# Side-chain swaps in a nanobody against a DUF5063 domain-containing protein

The target, a DUF5063 domain-containing protein or one domain of it: MPMTEQEILGDLYEETVRYVREHNRVDEPTARIQVREAVRYLTLVSAHRDELSGLFLPVEQAIDEVWHYLILQTREYADLCENRLPGGYFIHHRSISYGDYGRQQPSREVMIEQFLRWIPLYCSRFGEFDAEGGKWWTMVRFLNEHMGHSLREISSLQPVDASGS

The starting nanobody: QVQLVETGGGLVQPGGSLRLSCAASGFTLSSGIIGWARQVPGKGLEWVSYIFFGYLAGYQDSVKGRFTISRDNAKSTVYLQMNSLKPEDTAVYYCATSPNPGGPNPEIDSWGQGTQVTVSS

Backbone model:
């Protein structure tokens, strides 16, 4: 069983939930889900540095706000990254955003491909997306809410073989 | 205009294998959803497998572990490797594009003429 966000954040967990509830103006159950998904995002970046570092942010703005709060807890954030997350390296927030590309925008195909990479990695580590968490992942929300695919179907997606040799 | 041409069907014994190919023109594999649907005799059309935006594959439960979808972007071709074939896999297999293959009313934008797969001793 993977460590929970409460186990990973330790003493920081409850204050992060309180901050998120107030800052994002959500009820406590929703704030706990947003913290969970933020910690899961950081866990994936930590575990899959080569695959996921530098990609477009795959989560909704509310999750990025949780990450911003954690960064402001500078000593605890460094300890989180280096000693509690699986990769053991400091994760910089300067990871690429749309604004950081200046005036160049990636193609729709590049953005979709990047967003899709997270799905099998998430599910391999955490299991299926649930309804409360999946809506905070931009591509999962799109596939579920706009294209009508079930979360079970989305969670079962696997990378396709590039060759039929 | 989108054109889809299927090949690779045939007669095979139970437990055998076949590989279907779909040559797609007018459709960029990374821009949408493409895959395989089948028409089982006496039943309706059902999705078998599909590729989301050239990257992730989905499968109906009855074929998971036996069928593998793949693609070659340079050739604009999608493949379906069918292993451990069973008599219930007998159908006309169509390559098809859809904006929403998993929805309650799977819509097909384009499809080919189909290729017959028959699994029989």
């Amino acid at each position: 069983m993977p460590m929970t966000e409460q186990e990973i954040l330790g003493d920081l967990y409850e204050e992060t939930v309180r901050y998120v509830r107030e800052h994002n103006r959500v009820d406590e159950p929703t704030a706990r889900i947003q913290v969970r998904e933020a910690v899961r995002y950081l866990t994936l970046v930590s575990a899959h540095r080569d695959e996921l570092s530098g990609l477009f942010l795959p989560v909704e703005q509310a999750i990025d706000e949780v990450w911003h709060y954690l960064i402001l807890q500078t000593r605890e954030y460094a300890d989180l990254c280096e000693n509690r997350l699986p990769g053991g390296y400091f994760i910089h927030h300067r990871s690429i955003s749309y604004g950081d590309y200046g005036r160049q925008q990636p193609s729709r195909e590049v953005m979709i491909e990047q967003f899709l990479r997270w799905i099998p990695l998430y599910c391999s580590r955490f299991g299926e997306f649930d309804a409360e968490g999946g809506k905070w992942w931009t591509m999962v929300r799109f596939l579920n809410e706009h294209m009508g695919h079930s979360l079970r179907e989305i969670s079962s997606l696997q990378p396709v073989d590039a060759s039929g040799s | 205009q989108v054109q889809l041409v299927e090949t690779g069907g045939g007669l095979v014994q139970p437990g055998g294998s076949l590989r279907l190919s779909c040559a797609a023109s007018g459709f960029t594999l990374s821009s949408g959803i493409i895959g395989w649907a089948r028409q089982v005799p006496g039943k309706g059309l059902e999705w078998v497998s599909y590729i989301f935006f050239g990257y992730l594959a989905g499968y109906q439960d009855s074929v998971k572990g036996r069928f593998t979808i793949s693609r070659d972007n340079a050739k604009s071709t999608v493949y379906l490797q069918m292993n451990s074939l069973k008599p219930e896999d007998t159908a006309v297999y169509y390559c098809a594009t859809s904006p929403n293959p998993g929805g309650p009313n799977p819509e097909i934008d384009s499809w080919g003429q189909g290729t017959q797969v028959t699994v029989s001793s």

The site lies toward the target's C-terminus. It includes helical residues such as E109, I112, L116, L143, M147 and E153, the loop residue H149, and a loop running from L157 onward. Numbering is sequential along each chain and follows no antibody scheme.

All structures and binding effects here are computed, not measured. Each step alters the working design, meaning the best one so far, and is compared with it.

## Step 1: L56V and P99L

With L56V and P99L, predicted binding gets much worse. Binder L56, in CDR2, normally rests against target L116, I119, P120, L157 and Q158, while P99, in CDR3, only grazes target M147. The variant has no reliable pose. Valine may be too short for this largely nonpolar patch, but the two swaps cannot be judged separately.

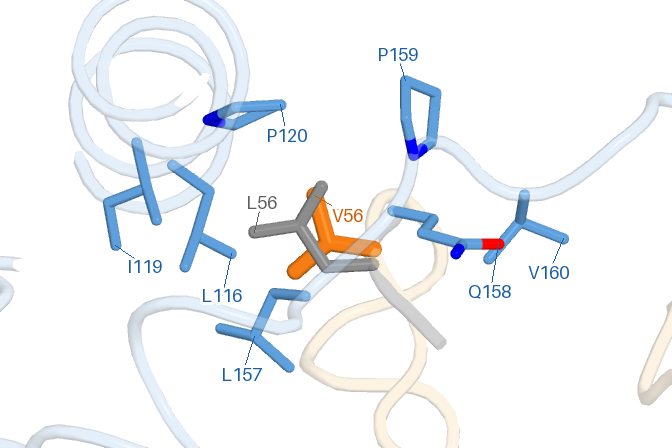
L56V, with the old side chain gray, the new one orange, and target residues including L116, I119, P120 and L157 blue. Throughout, dashed lines are the polar contacts of just the one model drawn; the discussion ignores those that don't recur across predictions.

## Step 2: A57Y and N100L

Should A57Y and N100L be adopted, the target is expected to be held far more weakly. Binder A57 (CDR2) makes a backbone hydrogen bond with target Q158, and N100 (CDR3) bonds to the backbone of target M147. No dependable pose emerges. Tyrosine might crowd the backbone pairing, and leucine lacks asparagine's hydrogen-bonding amide; either could matter.

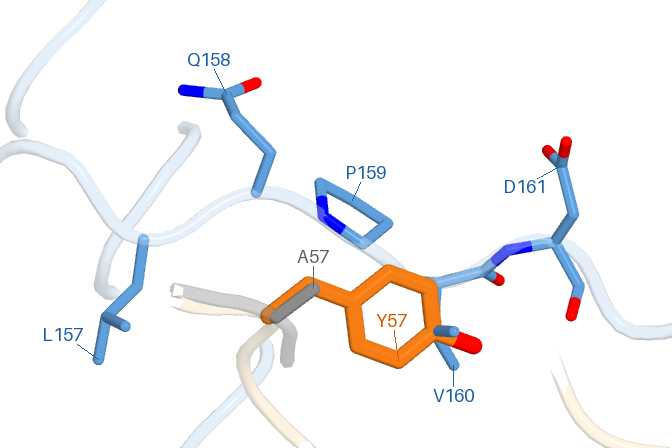
A57Y laid onto the earlier design's pose, beside target L157 through D161.

## Step 3: G58S and P101Y

G58S and P101Y reduce predicted engagement with the target. In CDR2, G58 only brushes target L157, whereas serine hydrogen-bonds to target E153. In CDR3, position 101 trades target H149 for M147, and binder Y50 now leans on H149. These contacts do not explain the decline, but they show that an added hydrogen bond guarantees nothing.

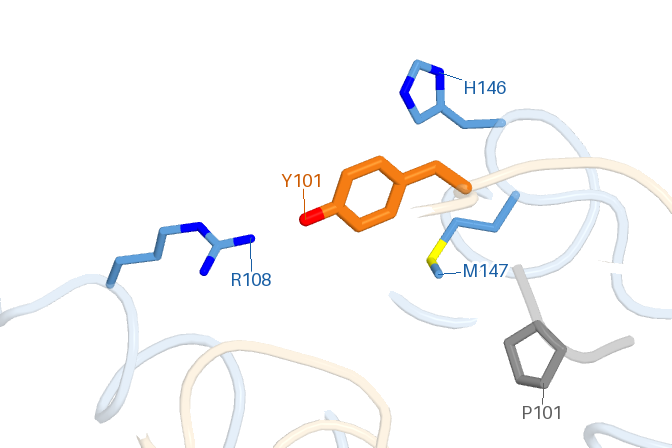
P101Y near target R108, H146 and M147, with the old binder laid onto the new pose.

## Step 4: I51P and L56R

The modelled effect of I51P and L56R on binding is strongly detrimental. Binder I51, in CDR2, lies against target V160, and L56 occupies the patch around target L116. The variant's placement is uncertain. Proline removes a backbone hydrogen-bond donor and arginine brings charge to an oily surface, so both are plausible causes.

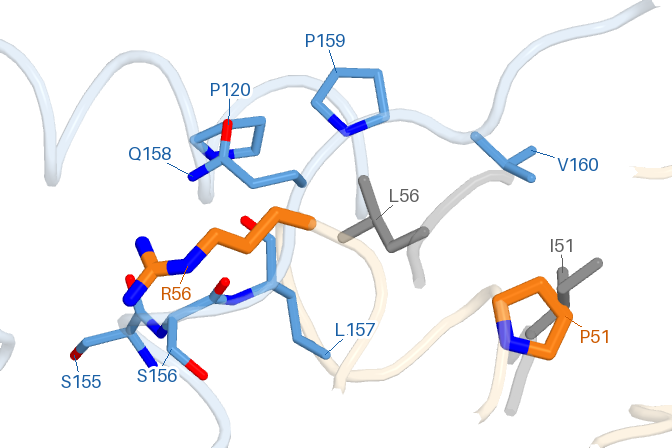
L56R and I51P laid onto the earlier design's pose, near target P120 and S155 through V160.

## Step 5: L56F

L56F likely makes a much poorer binder than the working design. This time the swap stands alone, and again no trustworthy pose results. Phenylalanine is hydrophobic like leucine, but larger and flat, which suggests that the space between target L116, P120 and L157 selects for shape as well.

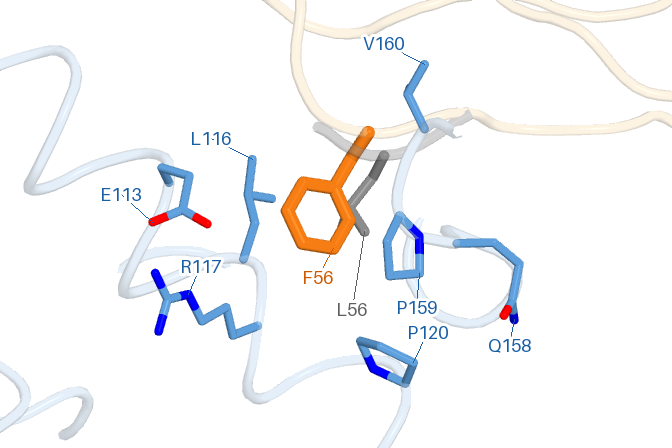
L56F among target residues including L116, R117, P120 and V160.

## Step 6: P99I

For the P99I variant, predicted affinity holds about steady. Isoleucine, like proline, makes only glancing contact with target M147, so its extra nonpolar surface apparently finds little use. The starting sequence remains the working design.

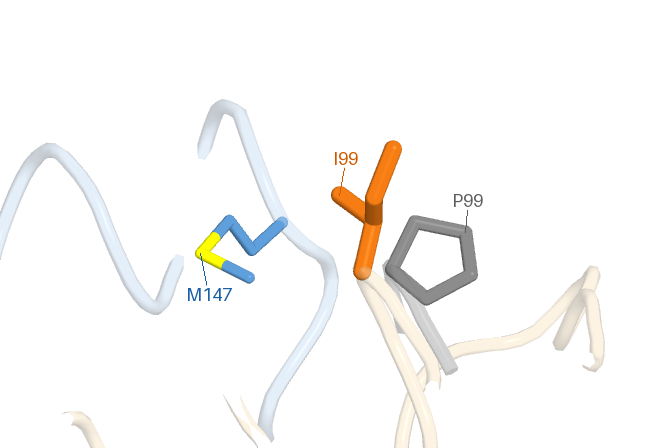
P99I beside target M147.

## Step 7: Y55S and P101F

When it comes to Y55S and P101F, predicted binding gets better. Binder Y55, in CDR2, lies against target E113, L116 and R117. Serine gives up E113 and R117 but keeps both the L116 contact and the backbone hydrogen bond with target V160. F101 only skims target H149 and E153, where proline sat firmly against H149.

The tyrosine ring thus seems dispensable, although the contacts do not explain the gain and neither swap can claim it alone. Both are carried into the working design.

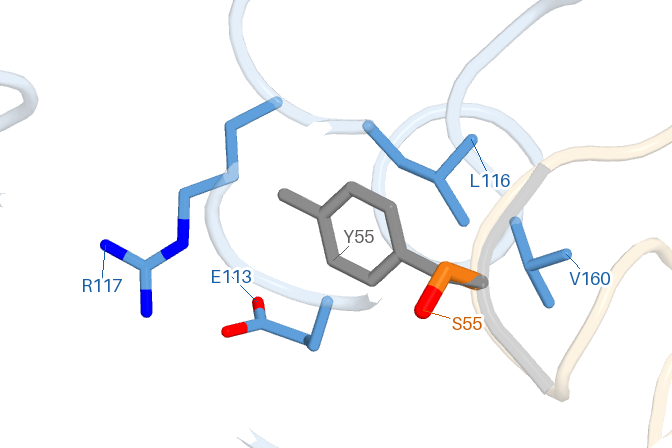
Y55S beside target E113, L116, R117 and V160.

## Step 8: L56I and G102A

Should L56I and G102A be added, the modelled hold on the target becomes far weaker. Binder G102, in CDR3, has only a faint contact with target E153, while L56 is well surrounded. The variant cannot be placed with confidence. Isoleucine matches leucine in size but branches nearer the backbone, which may spoil the fit; losing glycine's flexibility could also contribute.

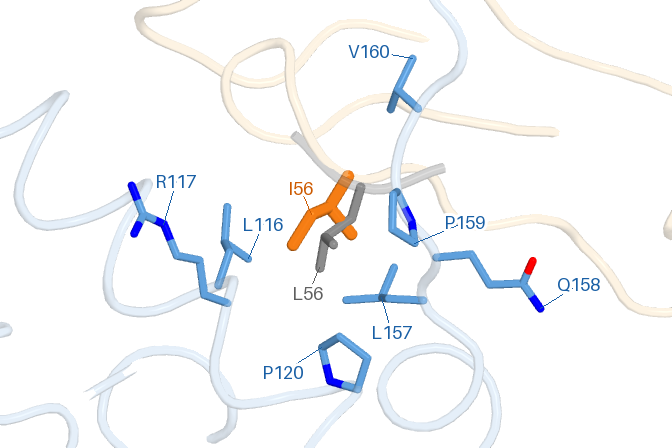
L56I among target residues including L116, P120, L157 and Q158.

## Step 9: G58L

G58L lowers computed engagement with the target. Leucine reaches target H149 and L157, but the pose shifts. Binder W47 gains contacts with target H149 and E153, while binder Y50 loses its hydrogen bond to E153, F52 leaves H149, and S31 leaves target E109. Together with step 3, this suggests that a side chain at position 58 disturbs its neighbors more than it helps.

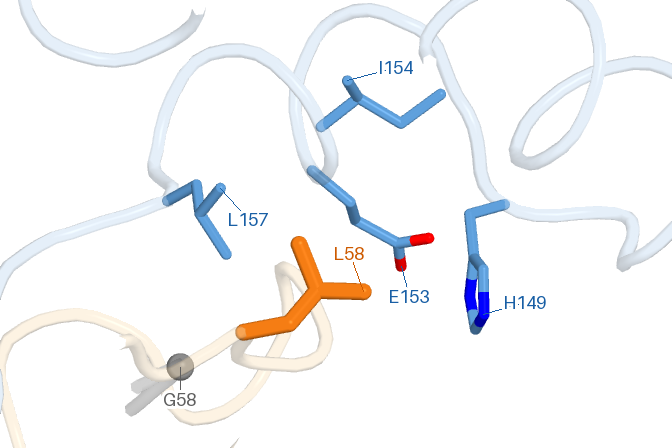
G58L beside target H149, E153, I154 and L157.

## Step 10: L56F

The predicted effect of L56F, now alongside S55 and F101, is strongly unfavorable. As in step 5, leucine's contacts around target L116 give way to an unreliable pose. Shrinking the neighboring residue 55 apparently makes no room for a ring.

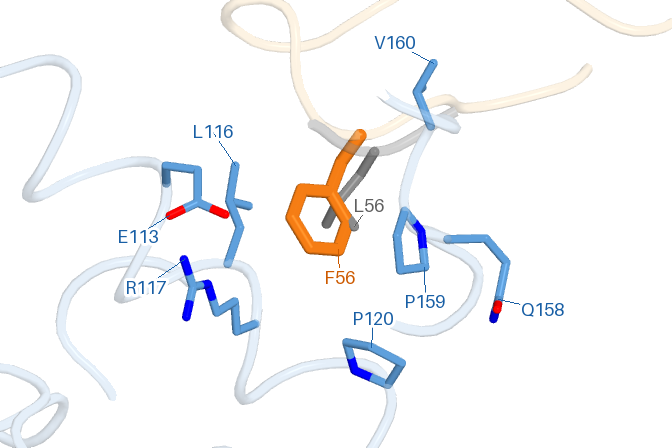
L56F near target residues including E113, L116, P120 and Q158.

## Step 11: F52W

F52W likely yields a far poorer binder. Tryptophan, in CDR2, meets the same target residues as phenylalanine: L143, H149 and L157. Binder framework residue R71 gains a backbone hydrogen bond with target S163, but binder L56 loses touch with target Q158. The larger ring may nudge CDR2 out of its seat, though the contacts change little for so large a decline.

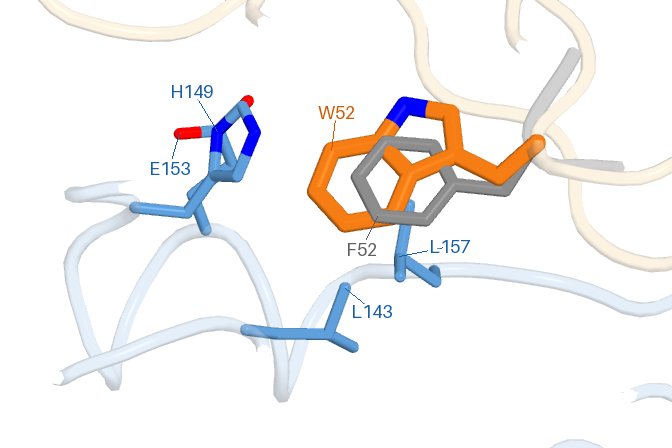
F52W among target L143, H149, E153 and L157.

## Step 12: S30D and F52H

For the variant with S30D and F52H, predicted affinity falls sharply. Binder S30, in CDR1, sits at the fringe of target E109, and F52 contacts target L143, H149 and L157. No convincing pose is found. Aspartate could repel the glutamate, and polar histidine may suit the two leucines poorly, but the effects are not separated.

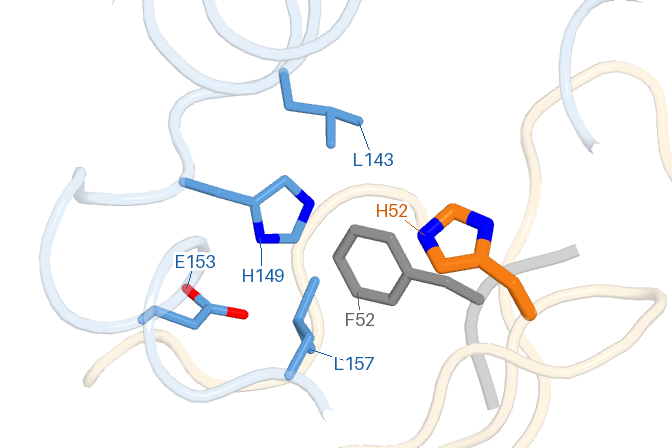
F52H laid onto the earlier design's pose, near target L143, H149, E153 and L157.

## Step 13: I33Y and P99S

With I33Y and P99S, modelled binding gets much worse. Both original residues lightly touch target M147 and H149. Y33, in CDR1, presses on M147 and hydrogen-bonds to H149, while S99 keeps no stable contact.

The pose shifts: binder W47 and Y50 meet H149, F52 moves from H149 toward target L116, and Y50 loses its bond to target E153. As in step 9, new local contacts may come at the expense of the wider fit.

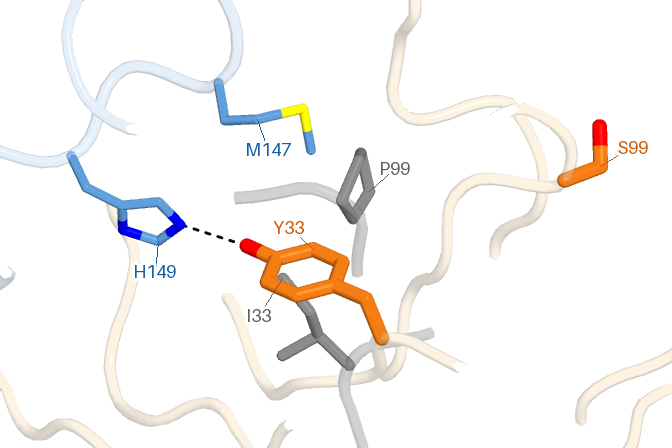
I33Y and P99S beside target M147 and H149.

## Step 14: F53M

Should F53M be adopted, the target is predicted to be held more weakly. Methionine keeps this CDR2 position against target I112 and L116. Binder R71 also gains contact with target A162, and the backbone of binder F101 bonds to target H149. The contacts do not account for the loss; perhaps a rigid ring covers this helix face better than a flexible chain.

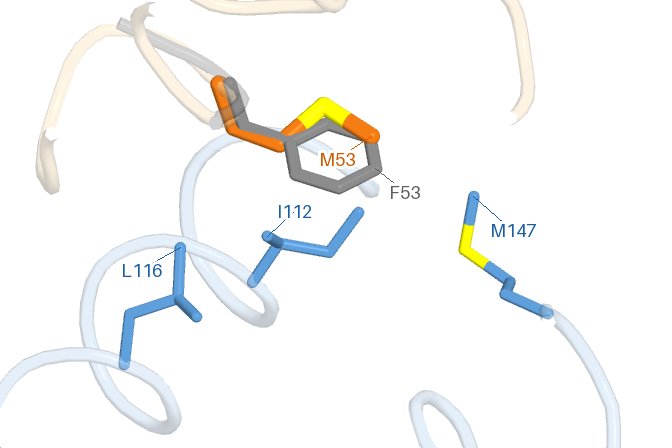
F53M beside target I112, L116 and M147.

## Step 15: P99V

P99V reduces predicted engagement. Valine grazes target M147 and H149 just as proline does, so the contacts offer no explanation. Proline may help shape CDR3, but the neutral result for isoleucine in step 6, on the earlier design, argues against a strict need for it.

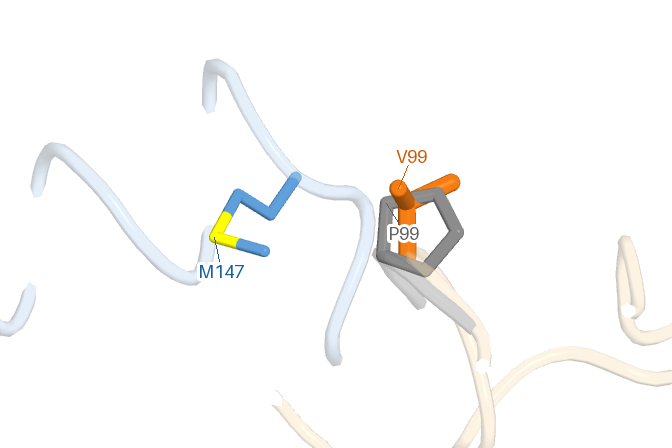
P99V beside target M147.

## Step 16: F52L

The computed effect of F52L on binding is favorable. Leucine keeps target L143 and releases H149 and L157. Around it, binder Y50 settles against H149, F53 reaches target M147, and the backbone of F101 bonds to H149, although S31 loses its packing against target E109.

A smaller, still nonpolar residue may let its neighbors seat better, which fits the poor results with bulky tryptophan and the histidine-containing pair. The swap is carried forward.

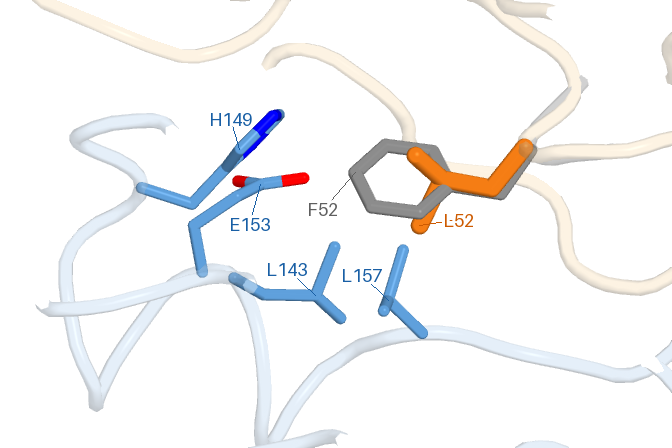
F52L among target L143, H149, E153 and L157.

## The resulting design

The best design combines F52L, Y55S and P101F. It is predicted to bind far better than the starting nanobody, and its interface is modelled with confidence.

Its sequence: QVQLVETGGGLVQPGGSLRLSCAASGFTLSSGIIGWARQVPGKGLEWVSYILFGSLAGYQDSVKGRFTISRDNAKSTVYLQMNSLKPEDTAVYYCATSPNFGGPNPEIDSWGQGTQVTVSS

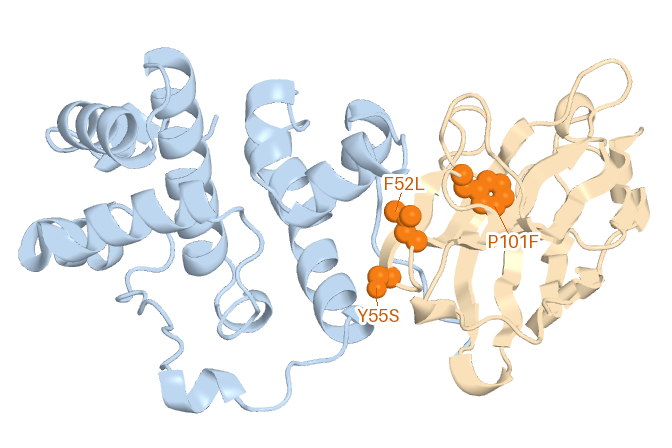
The final complex, with the target pale blue, the binder pale orange, and side chains that differ from the start as orange spheres.

## What this target wants from a binder

The predictions favor an interface carried by CDR2. Binder position 56 prefers leucine against target L116, I119, P120 and L157: every variant replacing it fares far worse, although only phenylalanine is tested alone. Position 52 favors a compact hydrophobe against target L143, and position 53 favors phenylalanine over methionine against target I112 and L116.

Binder S55 and A57, both small, pair their backbones with target V160 and Q158, while I51 rests on V160. At the edges, binder I33 covers target M147, Y50 and the F101 backbone meet target H149, and S31 hydrogen-bonds to target E109.

The predictions argue against extra bulk at binder positions 52, 56 and 58, and show no benefit from replacing P99. They favor preserving the fit of CDR2 over adding contacts that shift the pose.